# Side-chain swaps in a minibinder against a RelE/ParE family toxin

The target was a type II toxin-antitoxin system RelE/ParE family toxin from Chitinophagaceae.

Target sequence: MAHTIVITPFAHNDEYEAYTWYEEQRIGLGEELLKELETAYQKISNNPEHYSFIDERKELRDFLIHRFPYLVVYRINGNTVEIIAVHHGKKHPSKKHGDKK

Starting binder sequence: MSEIDEERLYREVIEESEDLRELLSSFSAALARFIFRAMILEAKKEDPDAFEDLVDILIKRMKKKSGGDEFDERGFRRRMKRLARELARRLRR

Predicted structure:
Amino acid sequence: MAHTIVITPFAHNDEYEAYTWYEEQRIGLGEELLKELETAYQKISNNPEHYSFIDERKELRDFLIHRFPYLVVYRINGNTVEIIAVHHGKKHPSKKHGDKK
Amino acid sequence: MSEIDEERLYREVIEESEDLRELLSSFSAALARFIFRAMILEAKKEDPDAFEDLVDILIKRMKKKSGGDEFDERGFRRRMKRLARELARRLRR
């Protein structure tokens, strides 16, 4: 049973930053990123409990998109999966969400 | 607040609004859905700066496809804002 995906405003801003950066490198590359993100979201939606927790409170999980690479950070809330962050996986896959500022 | 079913709303908008359907069909499916989410956020006034940034990027993309000379940037920006307002009205139904 597929969960509903909800993109939080913070994660949507992450998508903007990633999309714009790749489009500035090459027109069309940002679009390729968006396609990979949609694939990732569908995989998460279909089996959100498959991927491991990344935090001690056991609230957050991540999904690695190998190509760019990017990490999709999410949590499960009932029948909804909330996409919390989308950030570049070149950084260590630890919790970097709060360090952006 | 989590909005419910963006996929269903997308299908409804495509069926009911020729203007939005025409705009969104000019892009790939992935980009069209990304644009649609940005329009929802603008319609709710949750992140107007991000919407304007996306519009700027789309303008650059469309200028490169057309050779740059003839693209009506102001007209496109007005169209995007108008469509976001149309979406806001539909969200109130």
């Amino acid at each position: 049973m597929a969960h509903t995906i909800v993109i939080t405003p913070f994660a949507h801003n992450d998508e903007y930053e990633a999309y714009t950066w790749y489009e500035e490198q090459r027109i069309g590359l940002g679009e390729e990123l968006l396609k990979e993100l949609e694939t990732a979201y569908q995989k998460i939606s279909n089996n959100p409990e498959h991927y491991s927790f990344i935090d001690e409170r056991k609230e957050l999980r991540d999904f690695l998109i190998h190509r760019f690479p990017y990490l999709v950070v999410y949590r499960i809330n009932g029948n909804t999966v909330e996409i919390i962050a989308v950030h570049h996986g070149k950084k260590h896959p630890s919790k970097k969400h709060g360090d952006k500022k | 607040m989590s909005e419910i079913d963006e996929e269903r709303l997308y299908r409804e908008v495509i069926e009911e609004s020729e203007d939005l359907r025409e705009l969104l069909s000019s892009f790939s499916a992935a980009l069209a859905r990304f644009i649609f989410r940005a329009m929802i956020l603008e319609a709710k006034k949750e992140d107007p700066d991000a919407f304007e940034d996306l519009v700027d990027i789309l303008i650059k993309r469309m200028k490169k496809k057309s050779g740059g000379d003839e693209f009506d940037e102001r007209g496109f920006r007005r169209r995007m804002k108008r469509l976001a307002r149309e979406l806001a009205r539909r969200l109130r139904r």

All structures and binding outcomes described here were computed, and none was tested by experiment.

## 1. L31K

The grip of the L31K variant on the target was predicted to loosen relative to the starting design. The swap replaced a hydrophobic leucine in the binder's third helix with a long, positively charged side chain. Neither design could be placed on the target with confidence, so no particular contact could be blamed. Lysine is costly to bury, and the position may have needed a nonpolar group. The starting design remained the incumbent, the best design so far.

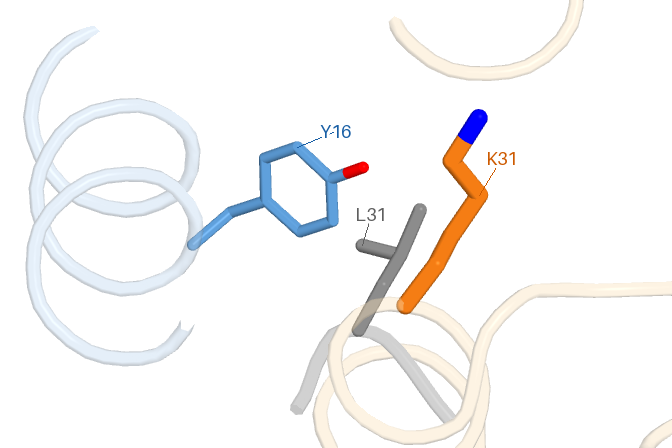
L31K near target Y16 in superimposed models, with the old side chain in gray, the new one in orange and target residues in blue. These views use one predicted model apiece and draw its polar contacts as dashes; only those that persist from model to model count as bonds in the text.

## 2. F34Y/A50G

Taken together, F34Y and A50G appeared to disfavor binding in the prediction. The first added a hydroxyl to an aromatic ring in the binder's third helix, and the second removed a methyl group from its fourth. A buried hydroxyl needs a hydrogen-bond partner, and glycine tends to destabilize helices, so either could have been a liability. With no reliable pose before or after, contacts could not decide between them. The pair was discarded.

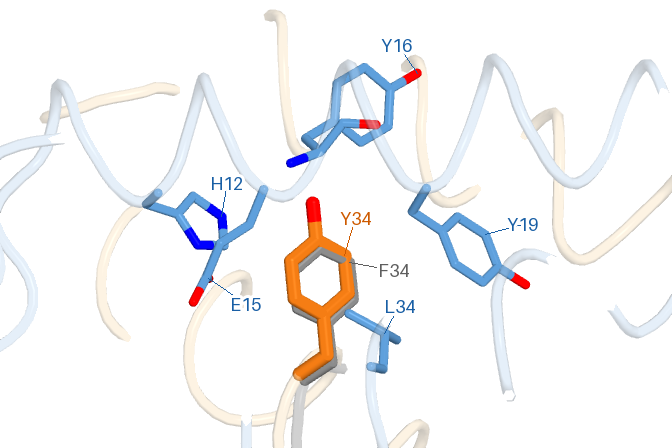
The binder's F34Y swap, shown with target H12, E15, Y16, Y19 and L34.

## 3. F34Y

Bearing F34Y alone, the binder was predicted to bind the target less strongly than the incumbent. The tyrosine was therefore unfavorable even without A50G, whose own effect remained unknown. The binding geometry was still uncertain, but the result suggested that binder position 34 was better served by a ring without a polar tip. Phenylalanine was retained.

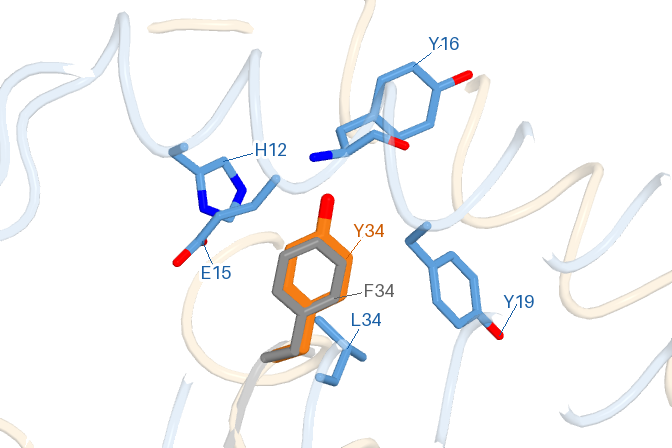
F34Y on the binder, with target H12, E15, Y16, Y19 and L34 around it.

## 4. R37K/R61W

For R37K/R61W, the computed verdict was weaker binding than the incumbent's. In the binder's third helix, R37K kept the positive charge but gave up the guanidinium group, which can donate several hydrogen bonds at once. In the fourth, R61W exchanged the charge for a bulky aromatic ring. No dependable pose was available to show what either swap did, and both arginines stayed.

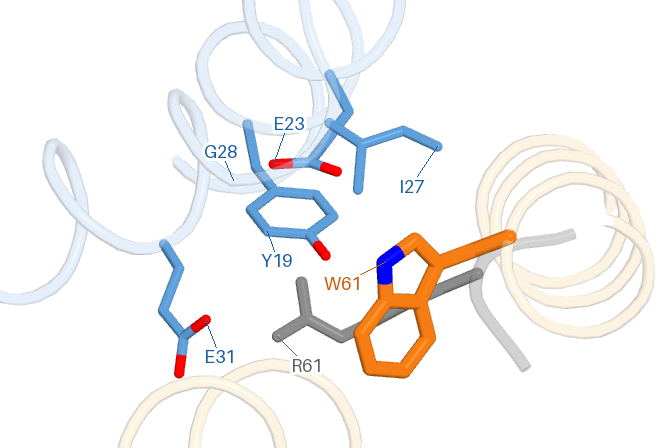
The binder's R61W swap beside target Y19, E23, I27, G28 and E31.

## 5. S2N

One would expect the S2N variant to bind the target about as tightly as the incumbent. Binder position 2 lay in the loop at the start of the chain, where one small polar residue replaced another. The serine's placement had been uncertain, and the asparagine formed no persistent contact with the target, consistent with the neutral result. The swap was not adopted.

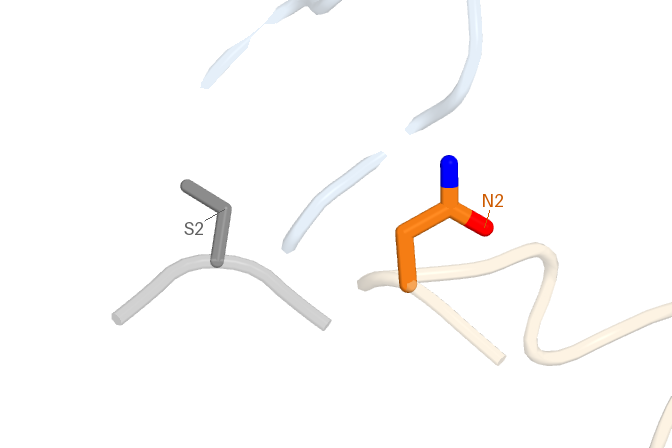
S2N in superimposed binder models, with no target residue near enough to be drawn.

## 6. R37A/L54A

The R37A/L54A variant's engagement with the target likely faded, according to the prediction. The swaps cut a charged side chain in the binder's third helix and a hydrophobic one in its fourth down to methyl groups. Such truncations can remove interactions with a partner or leave gaps between a binder's own helices. Neither design had a trustworthy pose, so the cause remained open, and the incumbent stood.

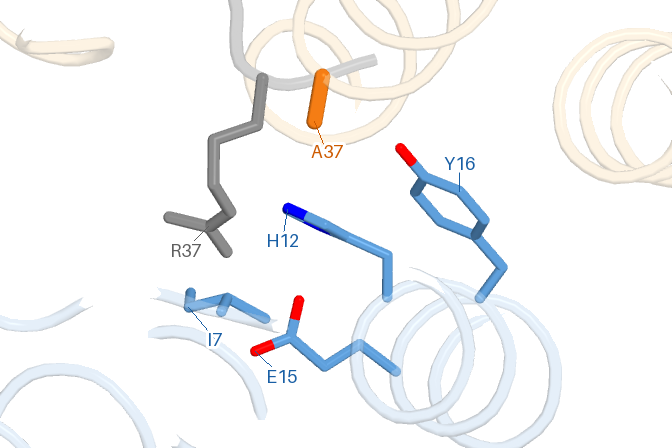
The binder's R37A swap, shown with target I7, H12, E15 and Y16.

## 7. E46D/R61E

The modelled grip of the E46D/R61E variant loosened. E46D shortened an acidic side chain in a binder loop, while R61E reversed a charge in the fourth helix. The reversal was chemically the more drastic change, and it would be unwelcome near target carboxylates. However, the pose remained unresolved and neither swap was tried separately. Both were dropped.

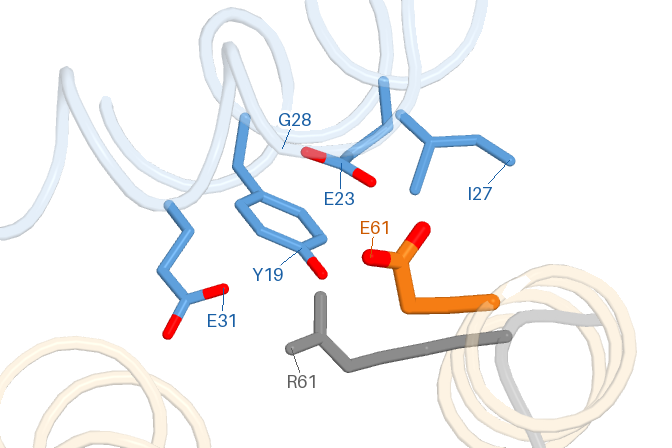
R61E on the binder, with target Y19, E23, I27, G28 and E31.

## 8. E3P/R33K

Taken as a pair, E3P and R33K appeared to be binding-neutral in the computation. Proline entered at the beginning of the binder's first helix, where it is usually tolerated better than in later turns, and R33K conserved a positive charge in the third helix. There was no reliable placement on the target to explain the result further. The starting design remained the incumbent.

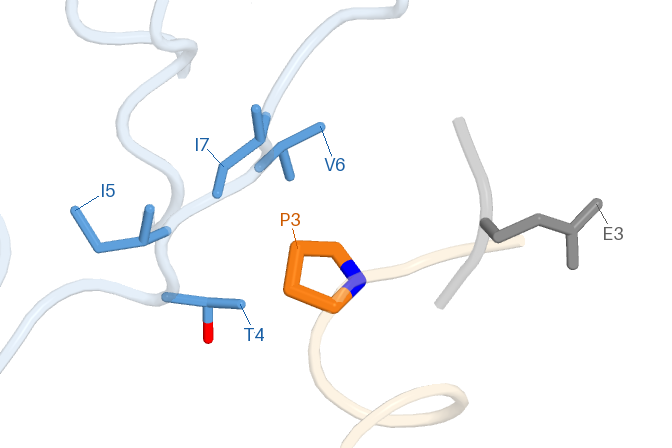
The binder's E3P swap in superimposed models, near target T4, I5, V6 and I7.

## 9. A50E/K60R

Bearing A50E/K60R, the binder was predicted to bind the target more strongly. Both swaps lay in its fourth helix, and the previously uncertain complex now took on a defined pose. Binder E50 rested against target Y16 and formed a hydrogen bond with it involving the backbone, whereas binder R60 only grazed I27 in a target loop.

Glutamate offers methylene groups that can lie against a ring, as well as a polar end, and alanine has neither. The contacts thus pointed to A50E as the likelier contributor, although no variant separated the two. Both swaps passed into the new incumbent.

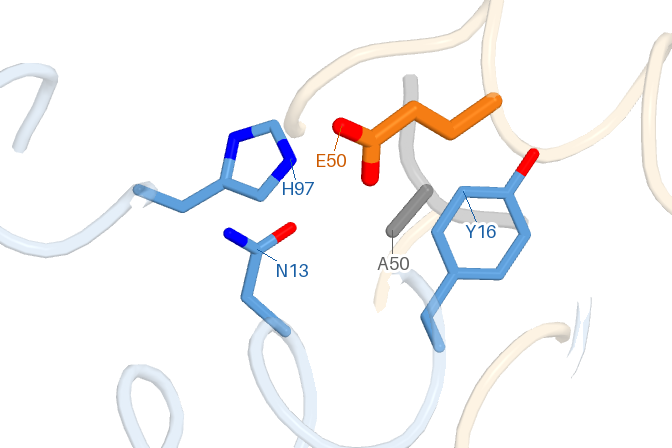
The binder's A50E swap, shown with target N13, Y16 and H97.

## 10. D53K

For D53K, the computed verdict was improved binding relative to the incumbent. The short aspartate in the binder's fourth helix had scarcely reached target Y16. The lysine lay along target Y16 and T20 and formed a salt bridge with target E24. Nearby, binder E50 gained a hydrogen bond to target H12.

Lysine probably suited this stretch of target helix in two ways: its hydrocarbon stem could cover the tyrosine and threonine, and its amino group presented a positive charge to an acidic neighbor. D53K was carried forward.

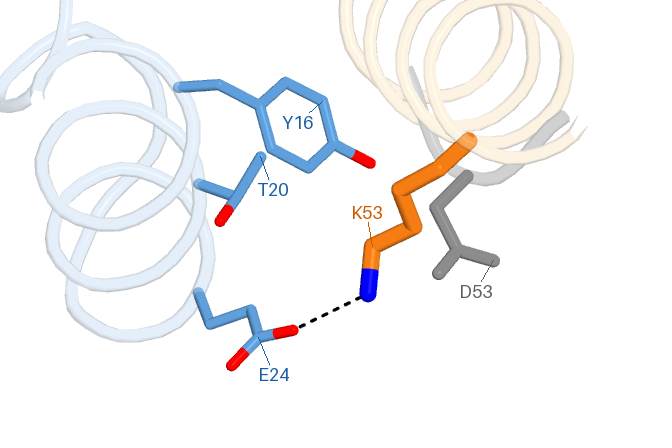
D53K on the binder, beside target Y16, T20 and E24.

## 11. L41V

One would expect the L41V variant to bind the target more tightly than the incumbent. Leucine at this position in the binder's third helix had packed against target H12, and the shorter valine only brushed it. The contacts alone did not explain why less packing should help. One possibility was that leucine had crowded the histidine, which also served as a hydrogen-bond partner for binder E50. The variant became the incumbent.

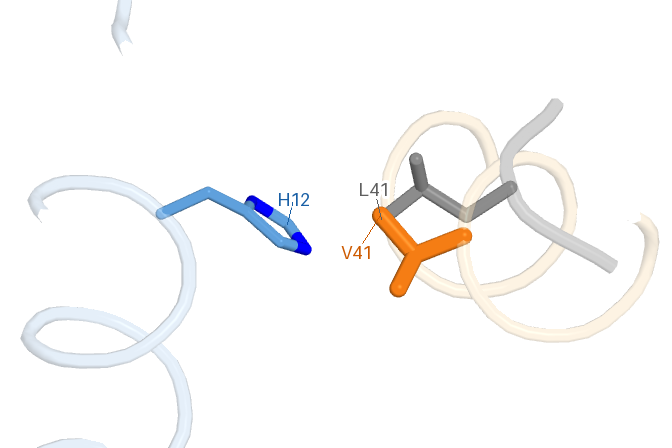
The binder's L41V swap next to target H12.

## 12. R37Q

The R37Q variant's predicted engagement with the target faded sharply. In the incumbent, R37 of the binder's third helix formed a salt bridge with target E15. With glutamine in its place, the binder no longer had a credible pose.

Glutamine can form hydrogen bonds, but it is shorter than arginine and uncharged, so the ion pair had probably helped to anchor the complex. The earlier setbacks with R37K and R37A were compatible with a need for arginine itself, although each had come with a second swap. R37 was kept.

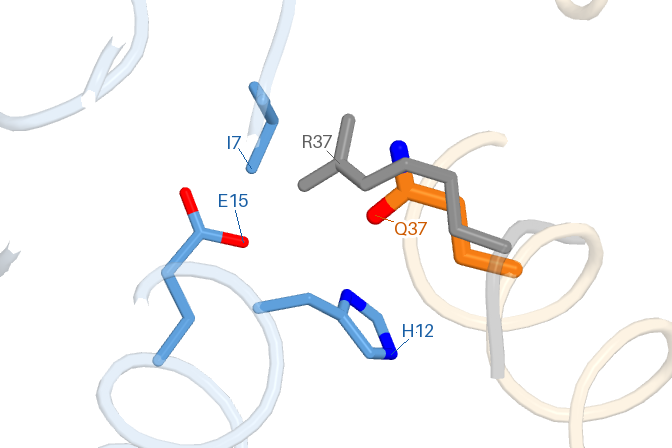
The binder's R37Q swap in superimposed models, with target I7, H12 and E15.

## 13. A38V

The predicted grip of the A38V variant tightened greatly. Both the alanine and the valine, in the binder's third helix, made only glancing contact with target H12. The visible change was next door, where binder R37 gained a hydrogen bond to that histidine.

The added methyl groups may have filled a small space and settled the helix or the arginine into a better position. This was only an inference, since the valine's own contacts did not account for so large an effect. A38V joined the incumbent.

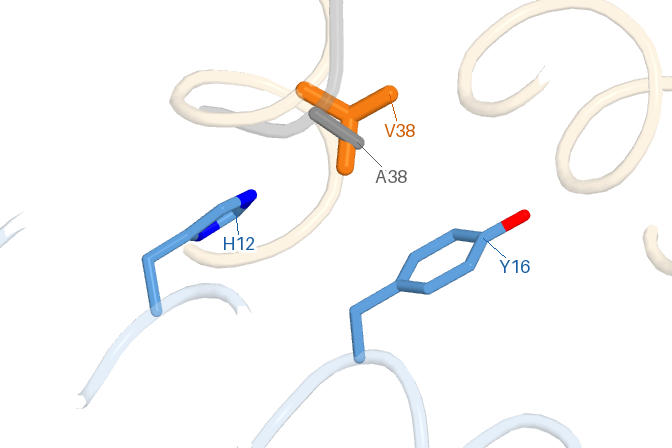
A38V on the binder, shown with target H12 and Y16.

## 14. S2R/L23F

Taken together, S2R and L23F appeared to leave predicted binding about where it was. Position 2 in the binder's opening loop and position 23 in its second helix had no lasting contact with the target before or after. The added charge and the aromatic ring evidently found no partner there, echoing the neutral result of S2N. Neither swap was kept.

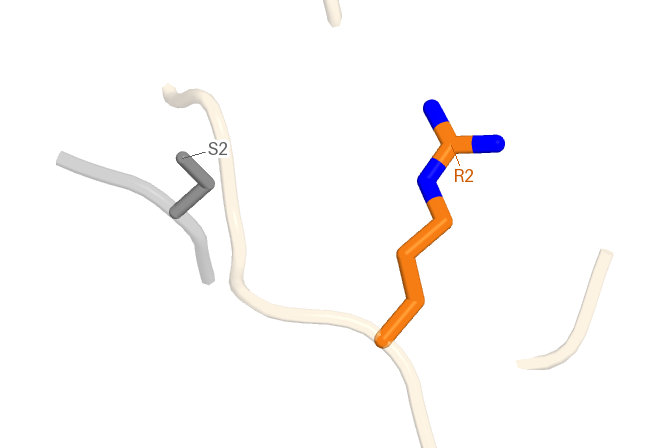
S2R in superimposed binder models, with no target residue within drawing distance.

## 15. F34T

Bearing F34T, the binder was predicted to bind the target far less strongly. F34, in the binder's third helix, had nestled against target E15, Y16, Y19 and L34. The small, polar threonine kept only marginal contact with target Y16 and L34.

The surroundings shifted as well. Binder R37 now packed against target H12 and binder V38 against target Y16, while binder L54 gained a backbone hydrogen bond with that tyrosine. Meanwhile, binder E50 lost its hydrogen bond to target H12, and binder K53 came away from target Y16. The new contacts apparently could not make up for removing a broad ring from a largely hydrophobic site, and the swap was rejected.

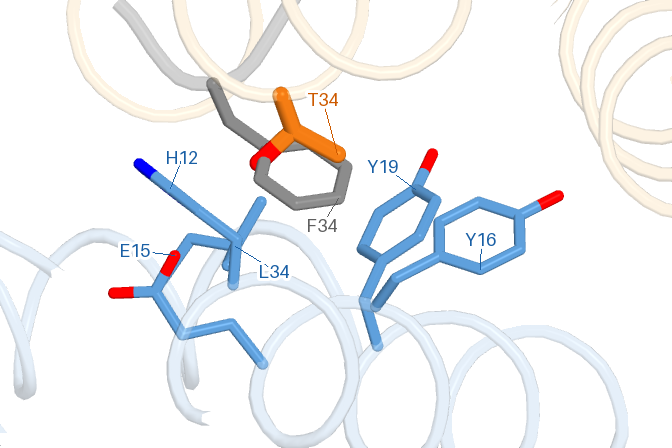
The binder's F34T swap among target H12, E15, Y16, Y19 and L34.

## 16. S28L/I57V

For S28L/I57V, the computed verdict was much weaker binding than the incumbent's. S28, in a binder loop, had formed a hydrogen bond with target E31, and I57, in the fourth helix, had packed against target Y19, T20 and E23. The variant could no longer be positioned reliably.

Leucine removed a hydroxyl and set a nonpolar group near a carboxylate, while valine shortened a well-packed side chain by one carbon. Either change, or both, could have been responsible. The incumbent was unchanged.

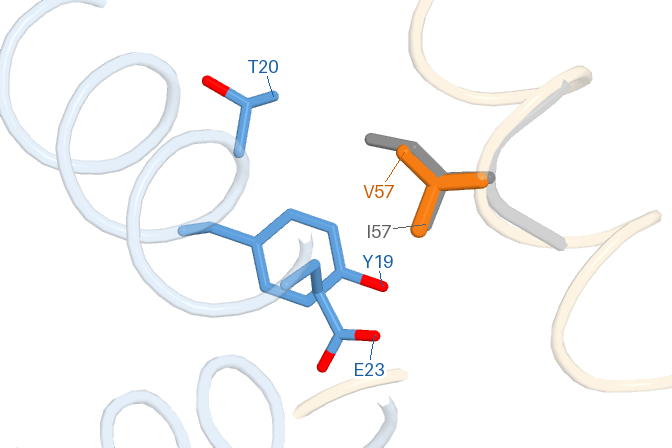
The binder's I57V swap in superimposed models, with target Y19, T20 and E23.

## 17. S28K

One would expect the S28K variant to bind the target about as tightly as the incumbent. The serine's hydrogen bond to target E31 disappeared, and the lysine in the binder loop merely skimmed that glutamate without forming a salt bridge.

The hydrogen bond thus seemed dispensable, at least when a positive residue took its place. This cast some suspicion on I57V in the preceding variant, but did not clear S28L, since leucine might be tolerated less well than lysine beside an acid. Serine stayed.

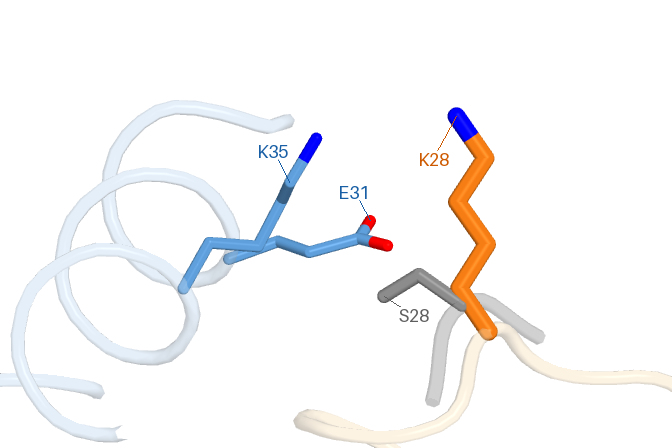
S28K on the binder, near target E31 and K35.

## 18. F34M

The F34M variant's modelled engagement with the target faded steeply. Methionine in the binder's third helix still packed against target E15, Y16 and L34, but it lost target Y19. As with threonine, binder R37 gained packing against target H12 and binder V38 against target Y16, while the E50 hydrogen bond to target H12 and the K53 packing on target Y16 were lost.

Hydrophobicity alone therefore seemed insufficient. A flat, rigid ring probably spanned the two target tyrosines and held the neighboring contacts in register in a way that a flexible chain could not. Since tyrosine had also fared worse in the starting design, phenylalanine was the preferred residue among those tried, and it was retained.

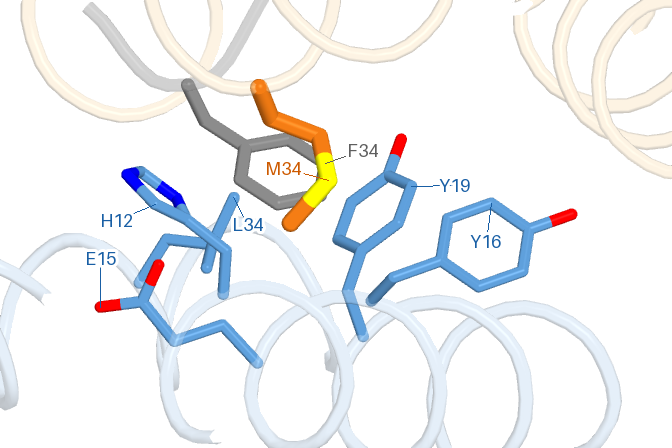
The binder's F34M swap, shown with target H12, E15, Y16, Y19 and L34.

## The final design and what the target favored

The best design overall was the incumbent established by variant 13, carrying A38V/L41V/A50E/D53K/K60R. It was predicted to bind far better than the starting design, and its interface was modelled with confidence.

Final binder sequence: MSEIDEERLYREVIEESEDLRELLSSFSAALARFIFRVMIVEAKKEDPDEFEKLVDILIRRMKKKSGGDEFDERGFRRRMKRLARELARRLRR

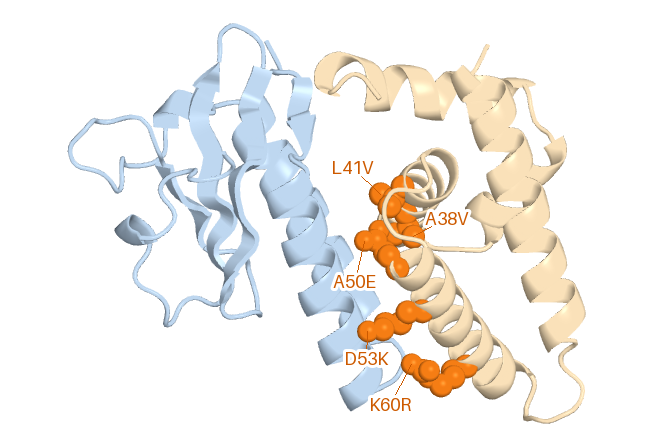
The final complex, with the target in pale blue, the binder in pale orange and the side chains that differ from the start as orange spheres.

The predictions favored a binder whose third and fourth helices covered the helical target surface from H12 to E23, along with target E31 and L34. The clearest requirements were phenylalanine at binder position 34, set against target Y16 and Y19, and arginine at 37, which paired with target E15, hydrogen-bonded to H12 and packed against I7. Nonpolar binder residues extended this core, with A30 against target L34 and K35, L31 against target Y19 and E31, and I57 against target Y19, T20 and E23. Beside target H12, valine was preferred to alanine at binder position 38 and to leucine at 41, suggesting that fit mattered more than bulk.

Around that core, the models favored long charged side chains able to pack with their stems. Binder E50, introduced together with R60, engaged target H12 and Y16. Binder K53 covered target Y16 and T20, although its salt bridge to E24 was not evident in the final model. Binder R61 paired with target E31 and, with K64, lay against target I27, in keeping with the poorer predictions for both double swaps that replaced R61.

The predictions argued against trading the phenylalanine at binder position 34 for a smaller, more flexible or hydroxylated side chain, neutralizing R37, putting lysine at 31, or combining leucine at 28 with valine at 57. Swaps at binder positions 2 and 23, away from the target, offered no computed gain.